# Nanobody replacements against a Sphingobacterium thioredoxin

The target was a thioredoxin, a small thiol reductase, from Sphingobacterium. Its site centred on an exposed strand, flanked by acidic side chains and a hydrophobic patch.

Target sequence: MARIIKFEKNDCAPCAQVSAYLDQKGIQYETVNPFDEPDLAARFKIRTVPTVIVLENEEIQHRIIGFKPEELAAIAL

Starting nanobody (VHH): QLQLVESGGGLVQAGGSMRLSCAASRNFGRSPMGWHRQAPGKQRELVAKINNRRTEYADSVKGRFTISRDNTKNTVYLQMNSLKVEDTAVYYCAAERLLTNSTYWGQGTQVTVSS

Co-folded model of the target and the binder:
Amino acid sequence: MARIIKFEKNDCAPCAQVSAYLDQKGIQYETVNPFDEPDLAARFKIRTVPTVIVLENEEIQHRIIGFKPEELAAIAL
Amino acid sequence: QLQLVESGGGLVQAGGSMRLSCAASRNFGRSPMGWHRQAPGKQRELVAKINNRRTEYADSVKGRFTISRDNTKNTVYLQMNSLKVEDTAVYYCAAERLLTNSTYWGQGTQVTVSS
Repeated sequence: MARIIKFEKNDCAPCAQVSAYLDQKGIQYETVNPFDEPDLAARFKIRTVPTVIVLENEEIQHRIIGFKPEELAAIAL
Repeated sequence: QLQLVESGGGLVQAGGSMRLSCAASRNFGRSPMGWHRQAPGKQRELVAKINNRRTEYADSVKGRFTISRDNTKNTVYLQMNSLKVEDTAVYYCAAERLLTNSTYWGQGTQVTVSS
């Protein structure tokens, strides 16, 4: 199934908004701080936070930059 | 780097209760976490699993064990009630890292239920 990763940092209001959305929907996700894991951030070309990556079959199906509820809604389906 | 530390195991009388804790070294969001156990001479088996919305239990522990998660402490708990001698095993915390599609395991904690 799809694997959902949210790249975030501390003290980031839009990161908290994304988490609140995902939690409200009961969506399973992992959080990653790109400053703690810079090699993974580079591999996924993460330039800003929050960025949500949706993986399916090891391929990026969605890349959602910032808090965008309309794009996040597509993950729930 | 994810590290899992189990605690709370030990010796308990049959019919008793015990709570296991598993602390993750940092917040990894709402990735699946759970408990497995391995009795001597047996294969490791799933006991309970929790993700952001759902819990799952082995049939042998339903109604007796409860898994819960405290996201403020990055900790998962297993409350074990009405313990039986057959619950004796090493209990392992597991976490699934979604980014790498891999499972991380704790070192395990011994639970011994005496009659």

All structures and binding outcomes here were computed predictions, and none was measured. Residues were numbered sequentially along each chain, without an antibody numbering scheme. Each variant made replacements in the working design, the best binder up to that point.

## Variant 1

The replacements were Asn27 to Ser in CDR1 and Arg97 to Gly in CDR3. Asn27's backbone had hydrogen-bonded to target Thr31, and Arg97 had formed salt bridges with target Glu30 and Glu37. What the pair produced was far weaker predicted binding. No reliable pose emerged. Losing the salt bridges was a plausible cause, though neither replacement was tested alone.

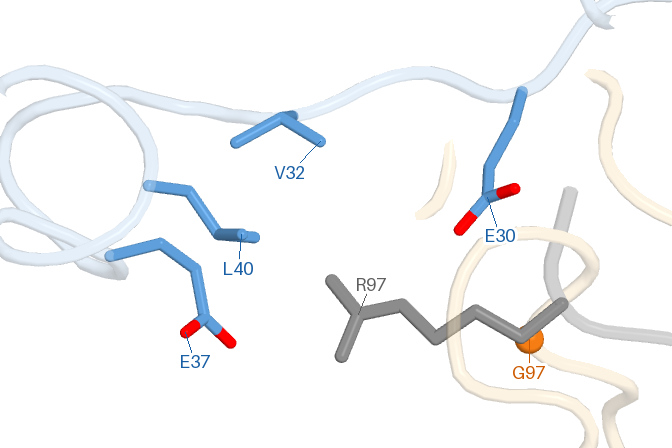
Arg97 to Gly, with the old side chain gray, the new residue orange, and target Glu30, Val32, Glu37 and Leu40 blue. Here and below, any dashes link polar atoms that lie close in one sampled model; the discussion ignores those that don't recur across predictions.

## Variant 2

Ser31 to Ala in CDR1 accompanied Asn52 to Ala in CDR2. Ser31 had paired backbones with target Tyr29, while Asn52 had hydrogen-bonded to target Asp23 and Ile27 and touched Gly26. Judged against the working design, the pair improved predicted binding and was carried forward.

Ala31 kept the pairing and touched target Glu30, Ala52 rested against target Gly26 and Gln28, and binder Leu99 reached target Val32. Smaller side chains may have let the loops settle closer, but neither could be credited separately.

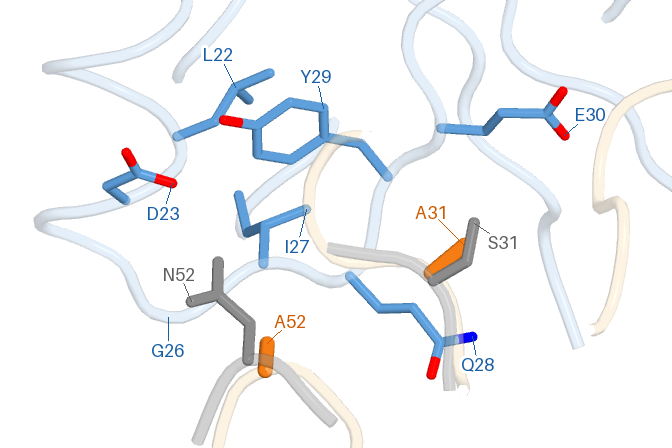
Ser31 to Ala and Asn52 to Ala, near target Asp23, Gly26, Gln28, Tyr29 and Glu30.

## Variant 3

This variant combined Phe28 to Leu in CDR1 with Asn101 to Phe in CDR3. The old residues had lain against target Glu30 and Arg3, respectively. Together, the replacements greatly weakened modelled binding. Leu28 only grazed the strand, Phe101 still met target Arg3, and the contacts newly gained by binder Ala31 and Leu99 disappeared, suggesting a shifted fit.

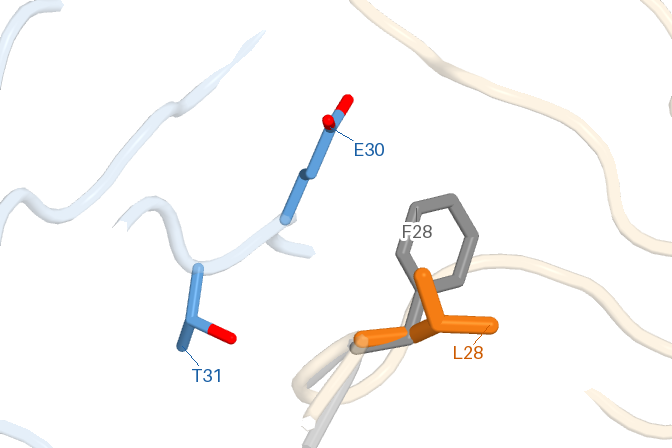
Phe28 to Leu, near target Glu30 and Thr31.

## Variant 4

Arg30 to Tyr in CDR1 came with Ala52 to Tyr. Arg30 had bridged to target Asp23 and paired backbones with Tyr29, and Ala52 had touched target Gly26 and Gln28. The prediction was a large regression from the working design. The binder could not be placed confidently, perhaps through lost charge pairing, crowding by the rings, or both.

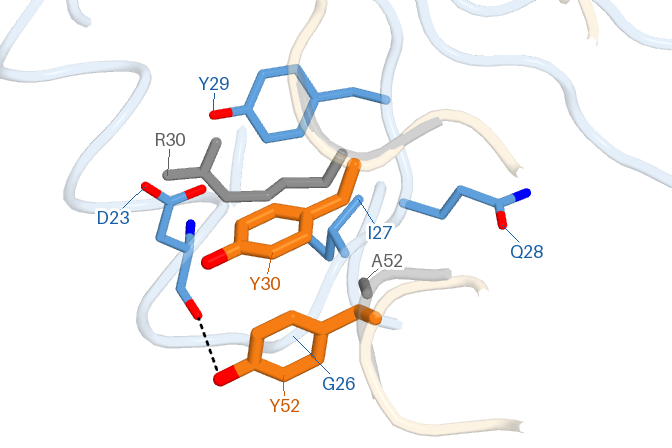
Arg30 to Tyr and Ala52 to Tyr, near target Asp23, Gly26, Gln28 and Tyr29.

## Variant 5

CDR3 received Leu98 to Thr and Leu99 to Ile. Both leucine backbones had bonded to target Arg3 and Glu30. Leu98 had covered target Gln28 through Glu30, and Leu99 the target's hydrophobic patch of Ile5, Val32, Leu40 and Phe44. What resulted was much weaker computed binding. No dependable pose was found. Adjacent side chains branching near the backbone may have strained the loop.

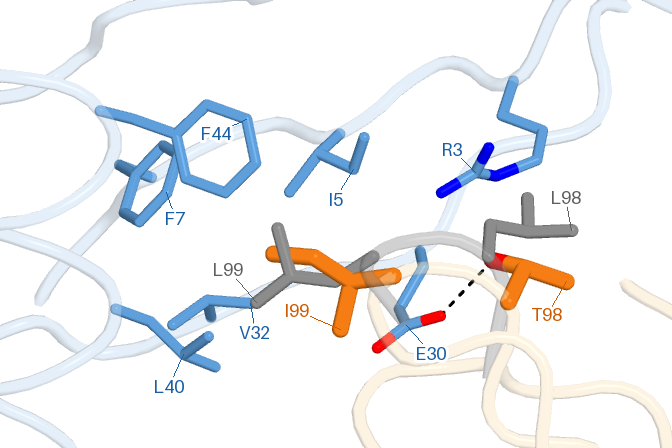
Leu98 to Thr and Leu99 to Ile, near target Arg3, Ile5, Glu30, Leu40 and Phe44.

## Variant 6

The sole replacement was Arg53 to Asp in CDR2. The arginine had touched target Gly26 and bonded to the backbone of target Lys25. Compared with the working design, predicted binding fell sharply. Asp53 held no lasting contact, binder Ala52 left target Gln28, and binder Leu99 left target Val32. Aspartate probably lacked the reach and hydrogen-bond donors to secure this edge.

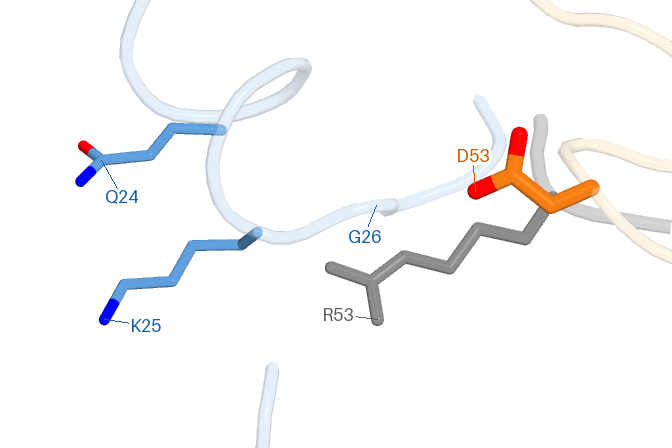
Arg53 to Asp, near target Gln24, Lys25 and Gly26.

## Variant 7

Ala31 to Asn changed a residue that had paired backbones with target Tyr29 and touched Glu30. This CDR1 replacement weakened predicted binding. Asn31 still met target Glu30 but lost the pairing, and binder Asn27 lost a hydrogen bond to target Glu8. The larger side chain likely held the backbones apart.

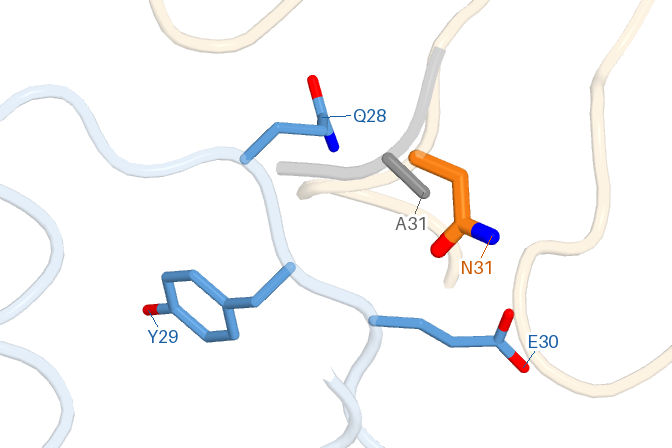
Ala31 to Asn, near target Gln28, Tyr29 and Glu30.

## Variant 8

Leu98 to Ile was paired with Asn101 to Trp. Leu98 had lain along target Gln28 through Glu30, and Asn101 against target Arg3. The computed outcome was a step back from the working design. Ile98 added packing with target Arg3 and Ile5, and Trp101 stayed on Arg3. Binder Leu99 lost target Val32, however, so the loop may have sat less well.

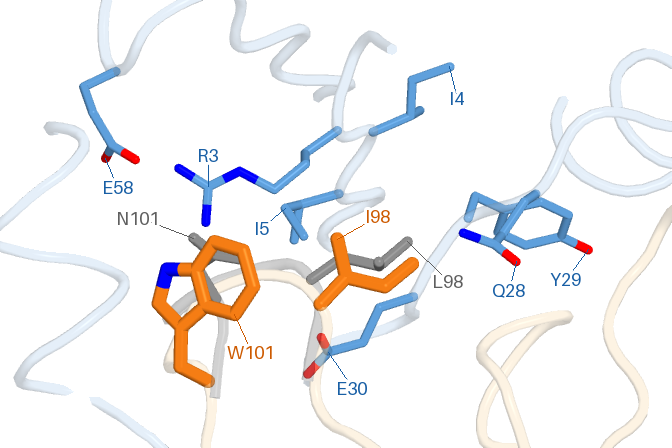
Leu98 to Ile and Asn101 to Trp, near target Arg3, Ile5, Gln28 and Glu30.

## Variant 9

The replacements were Arg53 to Asn and Leu99 to Phe. Arg53 had engaged target Lys25 and Gly26, and Leu99 the hydrophobic patch. What they produced was far weaker modelled binding. Asn53 merely brushed target Gly26. Phe99 reached target Leu55 but lost Val32 and its backbone bond to Glu30. An oversized ring or the shortened CDR2 side chain could have been responsible.

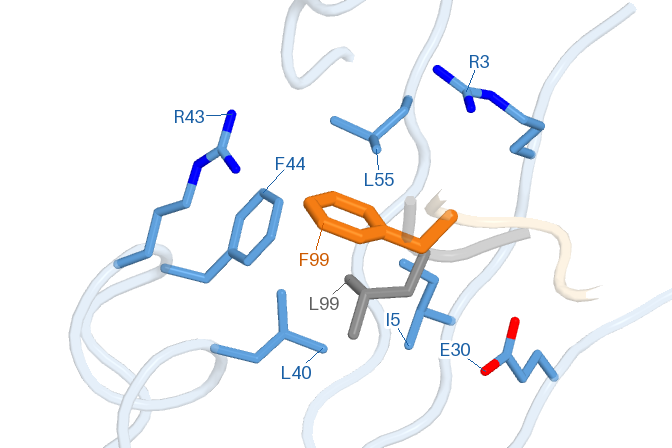
Leu99 to Phe, near target Ile5, Leu40, Phe44 and Leu55.

## Variant 10

CDR1 received Phe28 to Tyr and Ala31 to Val, where both old residues had touched target Glu30. Set against the working design, the pair diminished predicted binding. Tyr28 paired backbones with target Thr31, but Val31 lost the pairing with target Tyr29. Asparagine had done likewise, suggesting little room at binder position 31.

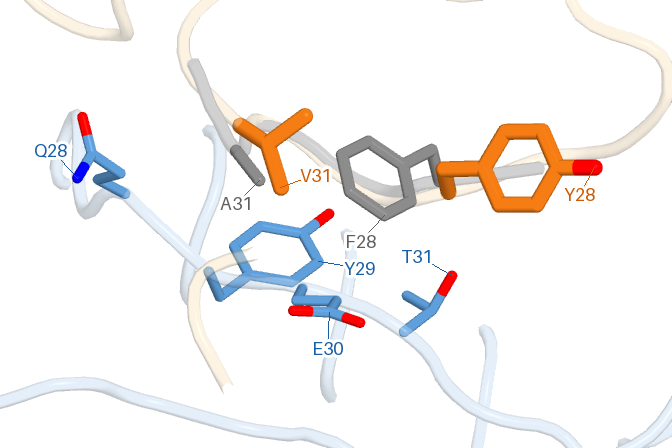
Phe28 to Tyr and Ala31 to Val, near target Gln28 through Thr31.

## Variant 11

Leu99 to Val shortened the side chain lying on target Ile5, Val32, Leu40 and Phe44. This CDR3 replacement strengthened predicted binding and joined both alanines in the working design. Val99 retained the whole patch and added packing against target Glu30, although its backbone bond to target Arg3 disappeared. The compact side chain apparently fitted this surface more comfortably.

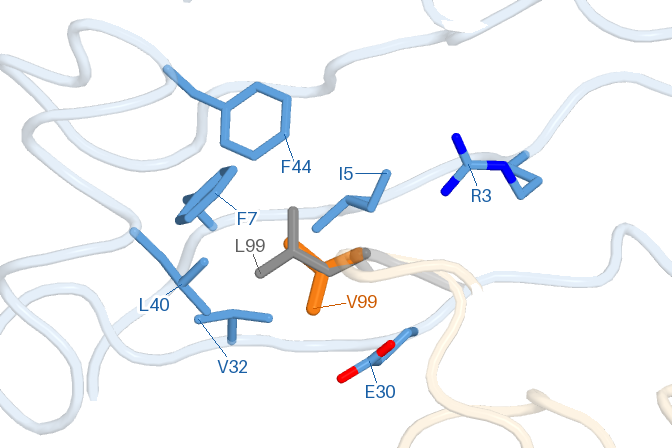
Leu99 to Val, near target Ile5, Glu30, Val32, Leu40 and Phe44.

## Variant 12

Leu98 to Tyr put a ring where leucine had covered target Gln28 through Glu30. The prediction was a regression from the working design. Tyr98 kept the old contacts, added target Arg3 and Ile5 to its packing, and hydrogen-bonded to target Gln28. These gains did not explain the decline.

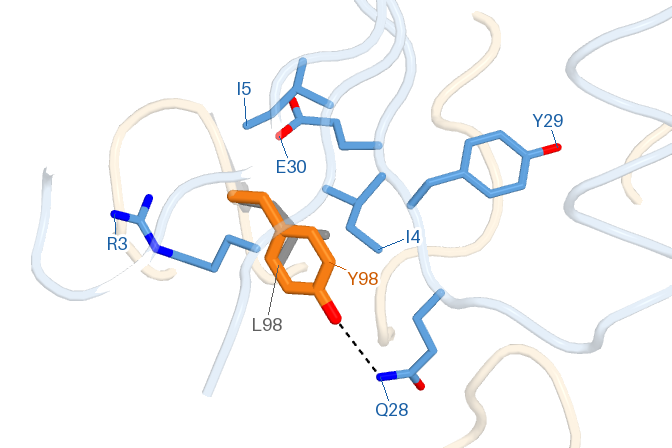
Leu98 to Tyr, near target Arg3, Ile5, Gln28 and Glu30.

## Variant 13

Phe28 to Leu was combined with Arg53 to Asp. The old residues had rested on target Glu30 and Gly26, respectively. What the combination gave was weaker computed binding. Leu28 kept its contact, whereas Asp53 only skimmed target Asp23 and Gly26. As in variant 6, a short acidic side chain seemed ill suited to this edge.

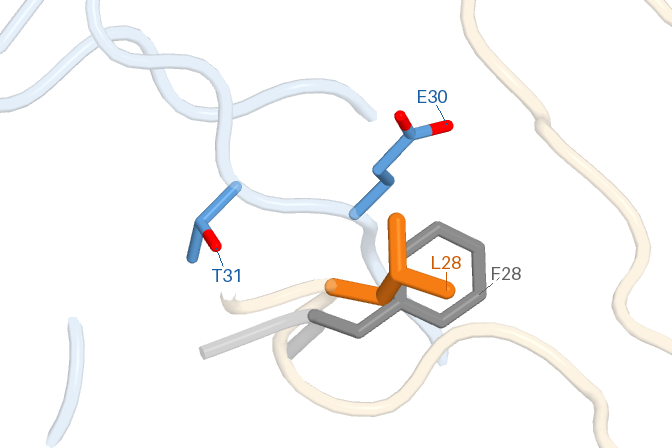
Phe28 to Leu, beside target Glu30 and Thr31.

## Variant 14

Phe28 to Leu came with Asn101 to Gln, at positions that had touched target Glu30 and Arg3, respectively. Judged against the working design, predicted binding was about the same, and the pair was not kept. Leu28 paired backbones with target Thr31 and Gln101 hydrogen-bonded to target Arg3, while binder Arg26 and Asn27 lost bonds to the strand. Gains and losses may have cancelled.

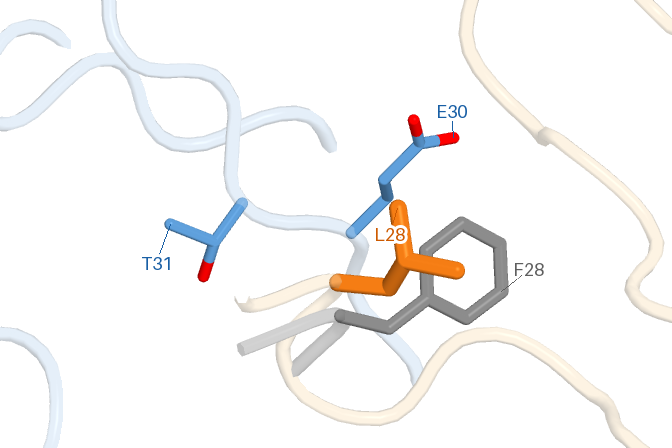
Phe28 to Leu, with target Glu30 and Thr31.

## Variant 15

Arg53 to Gly accompanied Val99 to Ile. Arg53 had touched target Gly26, and Val99 the hydrophobic patch. These replacements weakened modelled binding. Ile99 additionally reached target Phe7, but Gly53 made no persistent contact, and binder Arg26 and Asn27 lost bonds to target Thr31. Either the missing arginine or the added bulk could have unsettled the fit.

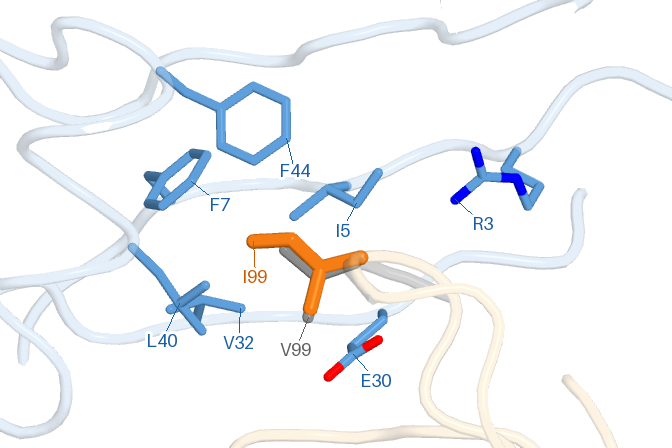
Val99 to Ile, near target Ile5, Phe7, Val32, Leu40 and Phe44.

## Variant 16

The replacements were Ala52 to Thr and Leu98 to Glu. Both old residues had touched target Gln28, with Leu98 also covering target Tyr29 and Glu30. The predicted result was a large regression from the working design. Thr52 gained hydrogen bonds to target Gln28, while Glu98 lost packing with target Gln28 and Tyr29. Repulsion from target Glu30 may have contributed, though it was not isolated.

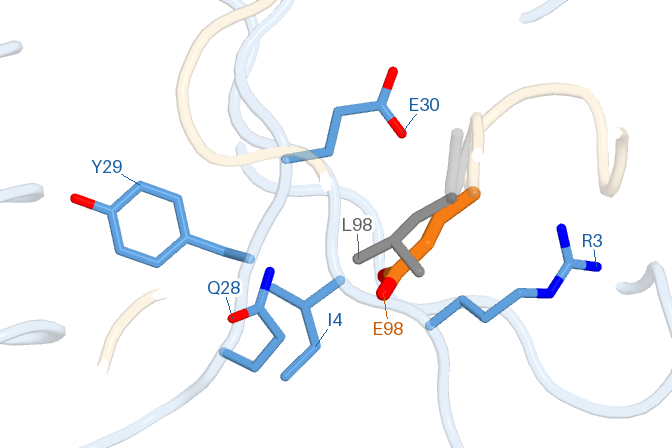
Leu98 to Glu, near target Arg3, Gln28, Tyr29 and Glu30.

## The resulting design

The best design carried Ser31 to Ala, Asn52 to Ala and Leu99 to Val. It was predicted to bind far better than the start, with moderate confidence in its modelled interface.

Final sequence: QLQLVESGGGLVQAGGSMRLSCAASRNFGRAPMGWHRQAPGKQRELVAKINARRTEYADSVKGRFTISRDNTKNTVYLQMNSLKVEDTAVYYCAAERLVTNSTYWGQGTQVTVSS

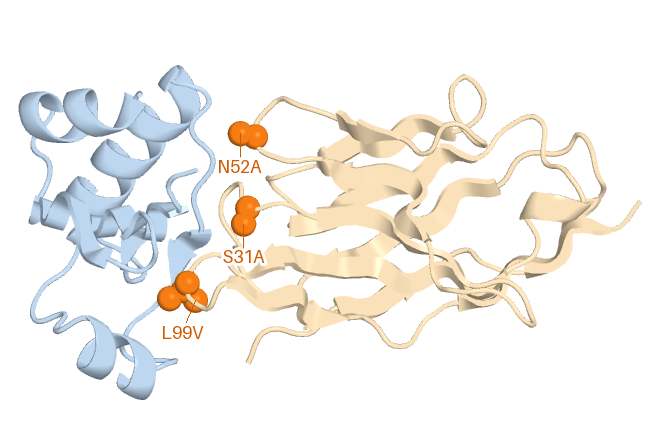
The final complex, with the target pale blue, the binder pale orange, and side chains differing from the start as orange spheres.

## What the predictions favored

The predictions favored a binder whose backbone lay close along the target strand from Gln28 to Thr31, bonded through CDR1 and binder positions 98 and 99. Alanines at binder positions 31 and 52 suited this arrangement as a pair. In CDR3, leucine did best at 98, across the strand, and compact valine at 99, on the hydrophobic patch.

Binder arginines surrounded this core: Arg26 and Arg97 paired with target Glu30 and Glu37, Arg30 paired with target Asp23, and Arg53 reached target Gly26. Every variant that removed an arginine fared worse, although only Arg53 was replaced alone. Binder positions 28 and 101 tolerated leucine and glutamine together.

The predictions argued against enlarging binder position 31, shortening 53 or placing tyrosine at 98. Aromatic rings at 52, 99 or 101 and an acid at 98 also looked unfavorable, on the weaker evidence of paired replacements. Compact side chains that preserved the close fit generally did better than larger ones that added contacts.